The starting design was an antibody Fv, modelled against a CRM domain-containing protein from Mycoplasmatota. It sat across a target helix and neighbouring loops. These poses and binding outcomes all came from structure prediction rather than measurement.

Target sequence: MNFTGKQKAKLRSLANERPIMFQVGQNGLTSIVIKNILDNLHKYEVGRITVLKTCPDSFEDIISKLTENGIYVIYKIGKVLLLYKENKELKNRIKLT

Starting design: VH: EVKLVESGGGLVKPGGSLKLSCAASGFTFSNNFMSWVRQTPEKRLEWVVSIHPGGLTIYLDSVKGRFTVSRDNARNILYLQMTSLRSEDTAMYFCAREAKIDSGSGYSMDVWGAGTSVTVSS VL: DVLMTQTPLSLPVSLGDQASISCRSSQTLVYSNGNTYLDWFLQKPGQSPKLLIYKVSNRFSGVPDRFSGSGSGTDFTLKISRVEAEDLGVYYCFQSAHDPYTFGGGTKLEIK

Modelled complex:
Amino acid sequence: MNFTGKQKAKLRSLANERPIMFQVGQNGLTSIVIKNILDNLHKYEVGRITVLKTCPDSFEDIISKLTENGIYVIYKIGKVLLLYKENKELKNRIKLT
Amino acid sequence: EVKLVESGGGLVKPGGSLKLSCAASGFTFSNNFMSWVRQTPEKRLEWVVSIHPGGLTIYLDSVKGRFTVSRDNARNILYLQMTSLRSEDTAMYFCAREAKIDSGSGYSMDVWGAGTSVTVSS
Amino acid sequence: DVLMTQTPLSLPVSLGDQASISCRSSQTLVYSNGNTYLDWFLQKPGQSPKLLIYKVSNRFSGVPDRFSGSGSGTDFTLKISRVEAEDLGVYYCFQSAHDPYTFGGGTKLEIK
Repeated sequence: MNFTGKQKAKLRSLANERPIMFQVGQNGLTSIVIKNILDNLHKYEVGRITVLKTCPDSFEDIISKLTENGIYVIYKIGKVLLLYKENKELKNRIKLT
Repeated sequence: EVKLVESGGGLVKPGGSLKLSCAASGFTFSNNFMSWVRQTPEKRLEWVVSIHPGGLTIYLDSVKGRFTVSRDNARNILYLQMTSLRSEDTAMYFCAREAKIDSGSGYSMDVWGAGTSVTVSS
Repeated sequence: DVLMTQTPLSLPVSLGDQASISCRSSQTLVYSNGNTYLDWFLQKPGQSPKLLIYKVSNRFSGVPDRFSGSGSGTDFTLKISRVEAEDLGVYYCFQSAHDPYTFGGGTKLEIK
């Protein structure tokens, strides 16, 4: 929902420890990409994607579709989106406090 | 053995509502995407909706706002609440498991139920 | 939407014949990761569809090796090297490379 600067910085630090989850290319943000993102976030809660120049979807459309799937887009740096989705069933959940 | 059993179909008038259920057994339901797929009287297959274990949903545009998919991971039940039903929603509704069969990031509907029939007619 | 066109609509065969079913997509099914998201399903009379082939050519668990899939881009084929009575039914191709997911119209395999 609303994230503080400290929370965003923590999520960025954790996301940077991991490789990019997916590069969104000429096919755009399709259901198969969303399913792979959700599976990754279910396991790790945070991750990054890159939107390639070949992608026909705008960043606005991509962010809207991710938000419809309950994925928080924490920020955009260049072509990279930092994504977050809480999994309350994880034992070692990311603590944002 | 992996099994999916749909129920809740029936005859309903246009504008009516129905709630379909799918009971799952023989696998870890909470780890899988689940789908509803329908087959029209003309035998055309149409993907309707997918739902993530965490409750997130991806709908066919023509049913968005009228159909609501949900899941009860504790009881291993998938639901489809249908409202504002139209004659074009008449179909056999199948519950399907979407599994990641290999490491190649693809998903396939590897287990299907027998289906439940929905007829929307005046 | 991606249109999936199957030919023929009906395929009468004798037992033991080779059968060949075509599926053509209106857009490439090759995804940016190099995978081609084209599946084949068989719906036997009175049954629900069952997965046969995933990602063009991979046989699903328990599917006999007389079934083979091939193709690339927009042009795909399912072959049955020696048709048996249990192979009768309607074959559907399916793509998940583009939203919404779409099925072909079906090909009915029947004994002449």

Numbering is sequential along each chain, and residues without a chain label are the target's. Heavy-chain F33, I58, E98 and Y107 joined light-chain Y101 around K35. The heavy-chain CDR-H2 loop reached L38 and H42, while the light chain covered S31, I32 and the loop before them. Each candidate carried one swap and was compared with the parent, the best design up to that point.

With heavy-chain F33->E in CDR-H1, predicted binding deteriorated. The phenylalanine had packed against K35, and the glutamate candidate could not be placed with confidence. A lysine offers a hydrocarbon stem as well as a charged tip, and an opposite charge apparently could not replace a ring at this spot.

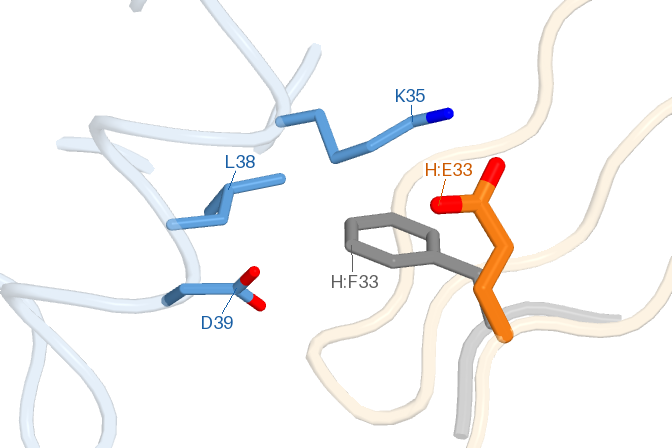
Heavy-chain F33->E beside K35, L38 and D39, with the old side chain gray, the new one orange and target residues blue. Here and below, any dashes link polar atoms that lie close in one sampled model; only those that persist from model to model count as bonds in the text.

Light-chain S32->H in CDR-L1 had a neutral influence on modelled binding. Histidine kept the serine's packing on G25 and backbone hydrogen bond to N27, adding packing on Q23 and V24 and bonds to the backbone of Q23 and G25. Heavy-chain I58, however, lost touch with S31. The extra contacts brought no net gain, and the parent stayed.

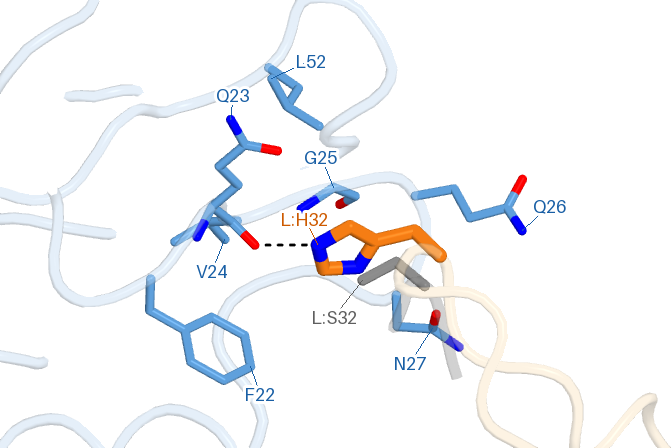
Light-chain S32->H beside the target stretch from F22 to N27.

Once heavy-chain I58->T was in CDR-H2, expected affinity was lower. Isoleucine had rested on S31 and K35, whereas threonine gave no reliable pose. Both branch at the beta carbon, so the shortfall probably lay in threonine's smaller nonpolar surface.

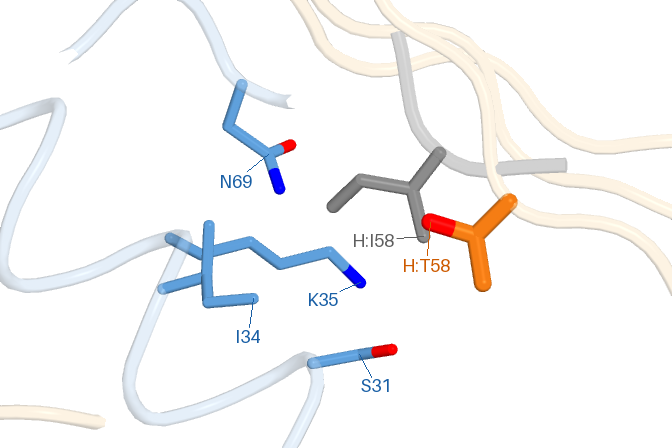
Heavy-chain I58->T near S31, I34, K35 and N69.

For light-chain D99->G in CDR-L3, the affinity forecast went down. Aspartate had packed on T30 and S31 and hydrogen-bonded to both the side chain and backbone of S31. With glycine the placement became uncertain. Carboxylates suit the exposed amides at the start of a helix, and that anchor was plausibly what went missing.

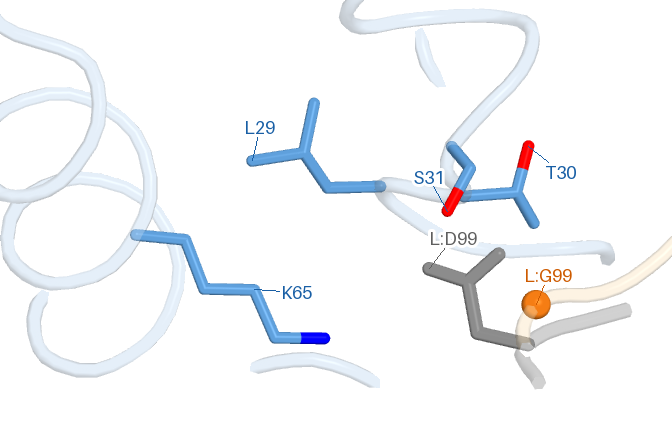
Light-chain D99->G near L29, T30 and S31.

Heavy-chain S105->Q in CDR-H3 left predicted binding about the same. The backbone hydrogen bond to N36 survived, as suited a bond that needed no particular side chain. Glutamine also packed on F22 and N36 and bonded to the backbone of M21, perhaps at the cost of immobilising a flexible side chain. It was not adopted.

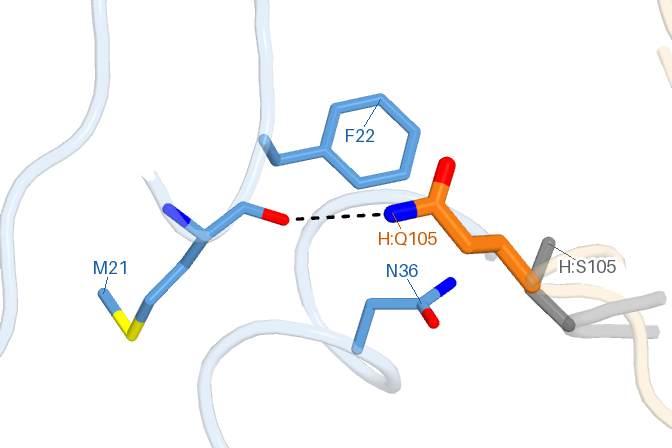
Heavy-chain S105->Q with M21, F22 and N36.

Heavy-chain F33->R disfavored binding in the model. The ring's packing on K35 gave way to an uncertain pose, as it had with glutamate. Since both charges fared poorly, loss of the aromatic surface was a likelier cause than charge repulsion alone.

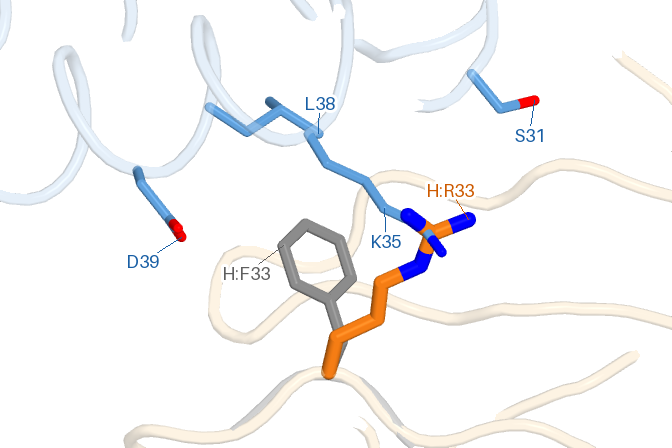
Heavy-chain F33->R near K35, L38 and D39, with the candidate laid onto the parent's pose.

With light-chain A97->Y in CDR-L3, affinity was predicted to fall. Alanine had only grazed T30, and tyrosine yielded no trustworthy complex. Such faint contact did not guarantee spare room, and the ring may have crowded the interface or its own loop.

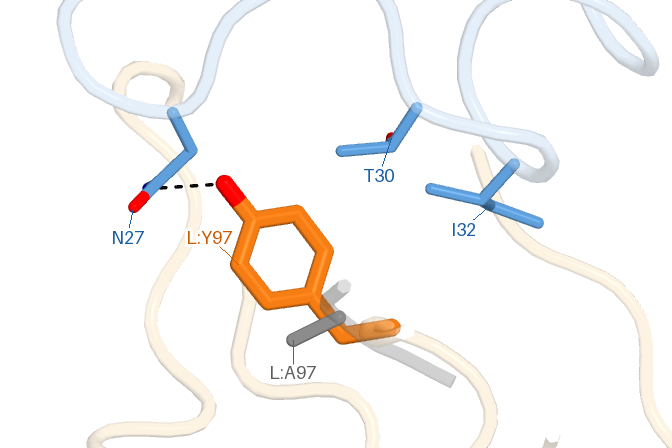
Light-chain A97->Y near N27, T30 and I32.

The prediction for heavy-chain Y107->T in CDR-H3 was weaker binding. Tyrosine had both packed on K35 and hydrogen-bonded to D39, while the threonine candidate found no convincing position. Threonine retained a hydroxyl but presumably lacked the reach and ring needed for both jobs.

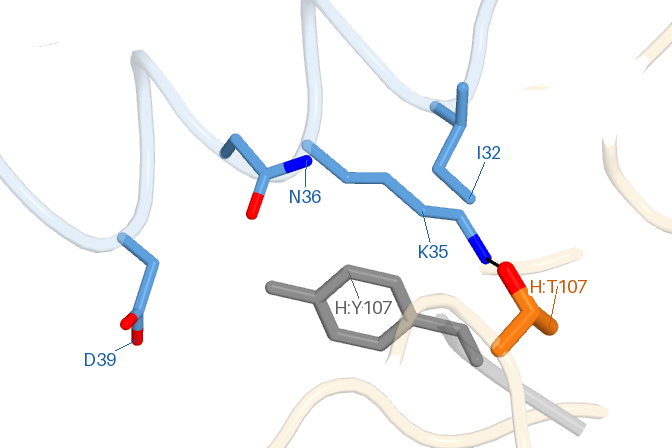
Heavy-chain Y107->T beside I32, K35, N36 and D39.

On heavy-chain G54->S in CDR-H2, computed binding improved. Glycine had made no steady contact, and serine merely brushed H42 and K85. Elsewhere, heavy-chain H52 gained a hydrogen bond to D39, and light-chain Y31 lost one to the G28 backbone. Serine may have helped indirectly, by settling its loop. This candidate became the parent.

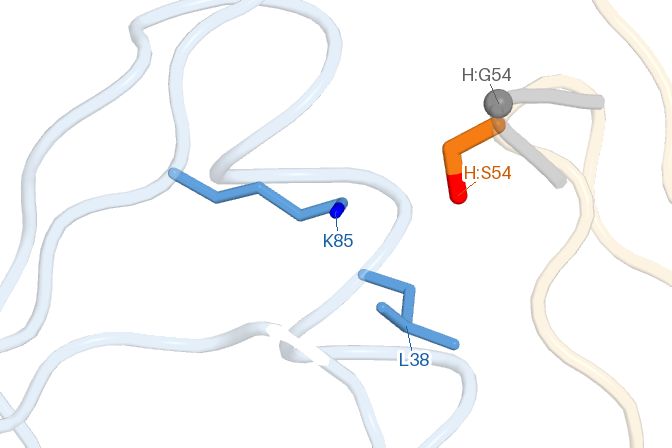
Heavy-chain G54->S near L38 and K85.

Heavy-chain Y107->K strongly disfavored predicted binding. In the new parent, tyrosine packed on K35 and D39 and hydrogen-bonded to D39 and the K35 backbone. Lysine left the pose unresolved, although it could in principle have paired with D39. As with threonine, the missing ring seemed important, and a positive charge near K35 may have compounded the loss.

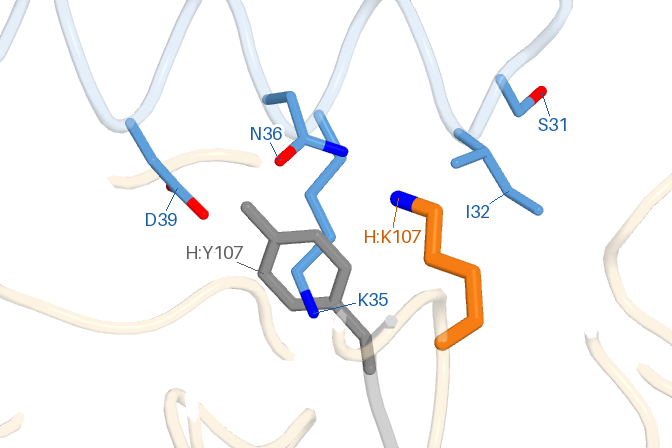
Heavy-chain Y107->K beside I32, K35, N36 and D39.

Once light-chain S96->I was in CDR-L3, expected affinity was higher. Serine had scarcely reached I32, but isoleucine packed against it. Replacing a small polar group with a branched hydrocarbon probably completed the nonpolar cover begun by light-chain Y31 and Y37. The swap was carried forward alongside heavy-chain S54.

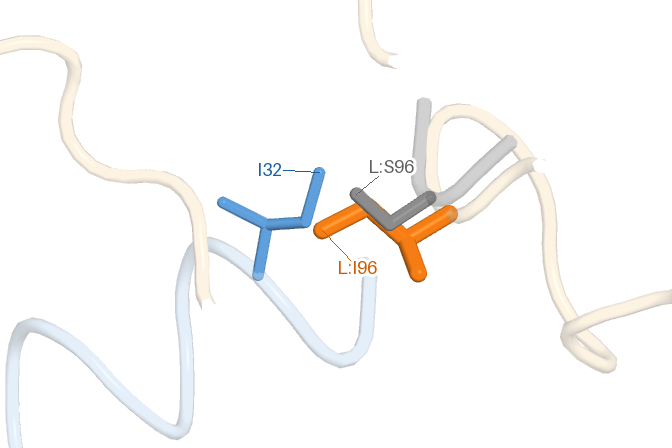
Light-chain S96->I next to I32.

For heavy-chain F33->N, the affinity forecast dropped sharply. Phenylalanine by then packed on K35, L38 and D39, whereas asparagine only skimmed K35 and D39. Heavy-chain Y107 lost its packing on D39 and its bond to the K35 backbone, and light-chain Y101 stopped packing on K35. With acidic, basic and neutral polar replacements all faring worse, the ring appeared to support the whole cluster.

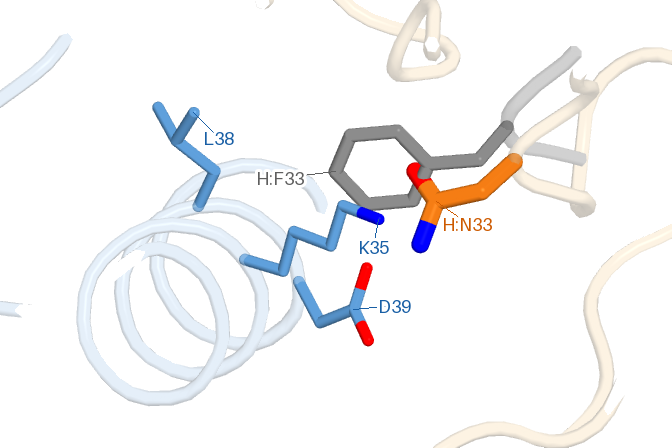
Heavy-chain F33->N beside K35, L38 and D39.

With light-chain H98->Q in CDR-L3, modelled binding deteriorated. Histidine had lightly touched N27, and glutamine held no steady contact. Across the interface, heavy-chain P53 ceased to pack on H42. These small changes did not clearly explain the result.

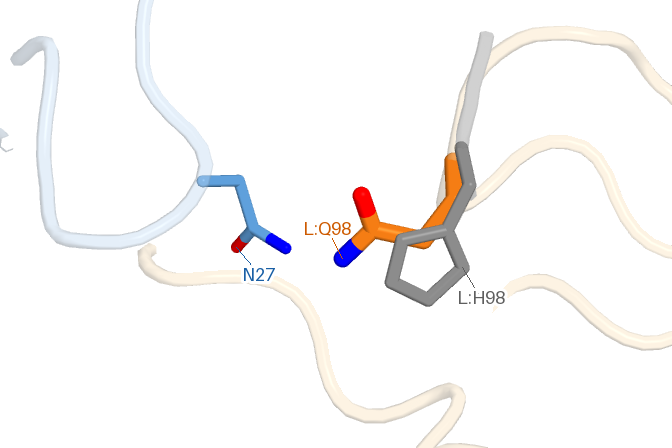
Light-chain H98->Q near N27.

Heavy-chain H52->F in CDR-H2 worked against predicted binding. Histidine had packed on L38 and H42 and hydrogen-bonded to D39, a bond phenylalanine could not make. The pose shifted, bringing the new ring onto S31 and I34. Heavy-chain S54, L56 and K100 gained contacts with N69, E68 and D39 respectively, but heavy-chain F33, S50 and P53 lost theirs with D39, K35 and H42. The polar ring had probably helped hold the Fv in register.

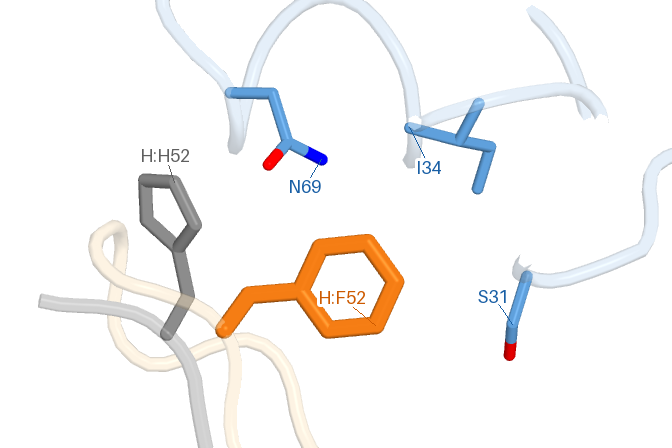
Heavy-chain H52->F with S31, I34 and N69, the old binder laid onto the new pose.

After light-chain Y31->G in CDR-L1, computed affinity was lower. Tyrosine had packed on F22, N27 and I32 and hydrogen-bonded to T30, while glycine kept only a glancing touch on N27. A backbone bond to N27 passed from light-chain S32 to light-chain V30, and light-chain S32 bonded to the Q23 backbone instead. Heavy-chain H52 also lost its bond to D39. The rearranged bonds seemingly could not make up for the ring.

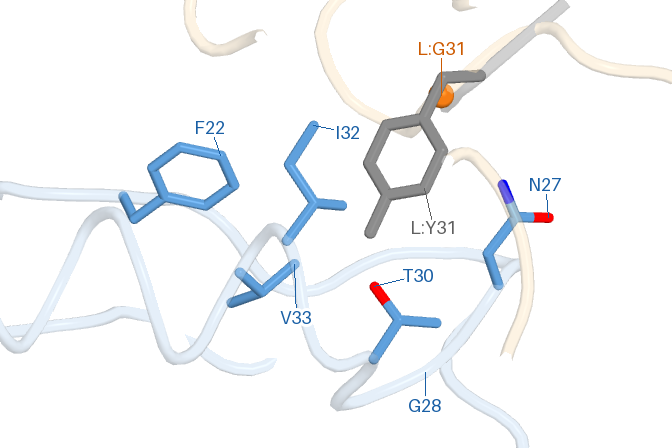
Light-chain Y31->G near F22, N27, T30 and I32.

For heavy-chain L56->P in CDR-H2, the affinity forecast rose sharply. Proline kept leucine's packing on L38 and N69 and regained a K85 contact present in the starting design. That alone hardly explained so large a gain. Proline restricts the backbone and may have held the loop in a shape suited to the target. The swap was kept.

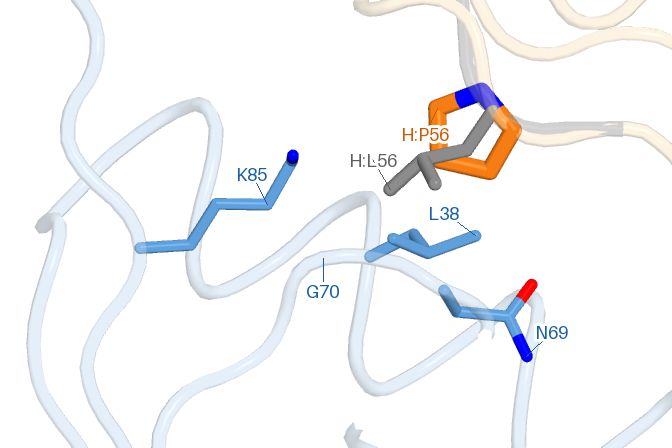
Heavy-chain L56->P beside L38, N69, G70 and K85.

The best design thus combined heavy-chain G54->S/L56->P with light-chain S96->I. It had a confidently modelled interface and was predicted to bind far better than the start.

Final design: VH: EVKLVESGGGLVKPGGSLKLSCAASGFTFSNNFMSWVRQTPEKRLEWVVSIHPSGPTIYLDSVKGRFTVSRDNARNILYLQMTSLRSEDTAMYFCAREAKIDSGSGYSMDVWGAGTSVTVSS VL: DVLMTQTPLSLPVSLGDQASISCRSSQTLVYSNGNTYLDWFLQKPGQSPKLLIYKVSNRFSGVPDRFSGSGSGTDFTLKISRVEAEDLGVYYCFQIAHDPYTFGGGTKLEIK

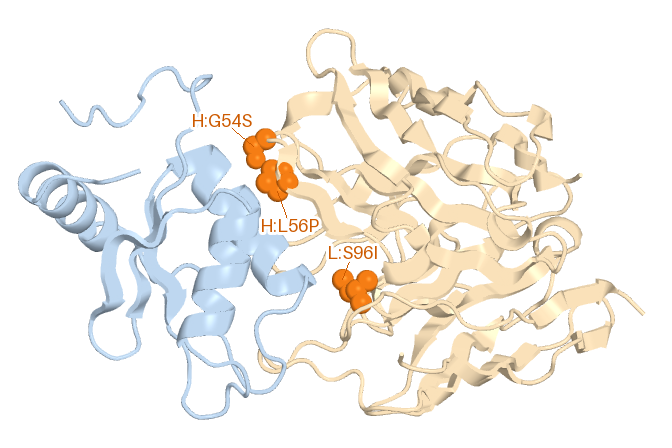
The final complex, with the target pale blue, the binder pale orange and side chains that differ from the start as orange spheres.

The predictions favored a binder that enclosed K35, with aromatic rings at heavy-chain F33 and Y107 and a nonpolar side chain at heavy-chain I58. Heavy-chain E98 supplied a salt bridge to that lysine, and heavy-chain S50 and light-chain Y101 added hydrogen bonds, though none of these was varied. D39 was well served by the hydrogen-bonding rings of heavy-chain H52 and Y107, and S31 by the carboxylate of light-chain D99. I32 favored hydrophobic cover from light-chain Y31 and I96. Near L38 and K85, the preferred loop carried heavy-chain S54 and P56, both less flexible than the residues they replaced.

The predictions argued against trading the aromatic rings for charged or small side chains, removing the polar anchors to S31 and D39, adding bulk at light-chain A97, or putting glutamine at light-chain H98. Larger polar side chains at light-chain S32 and heavy-chain S105 were tolerated, but their extra contacts brought no predicted advantage.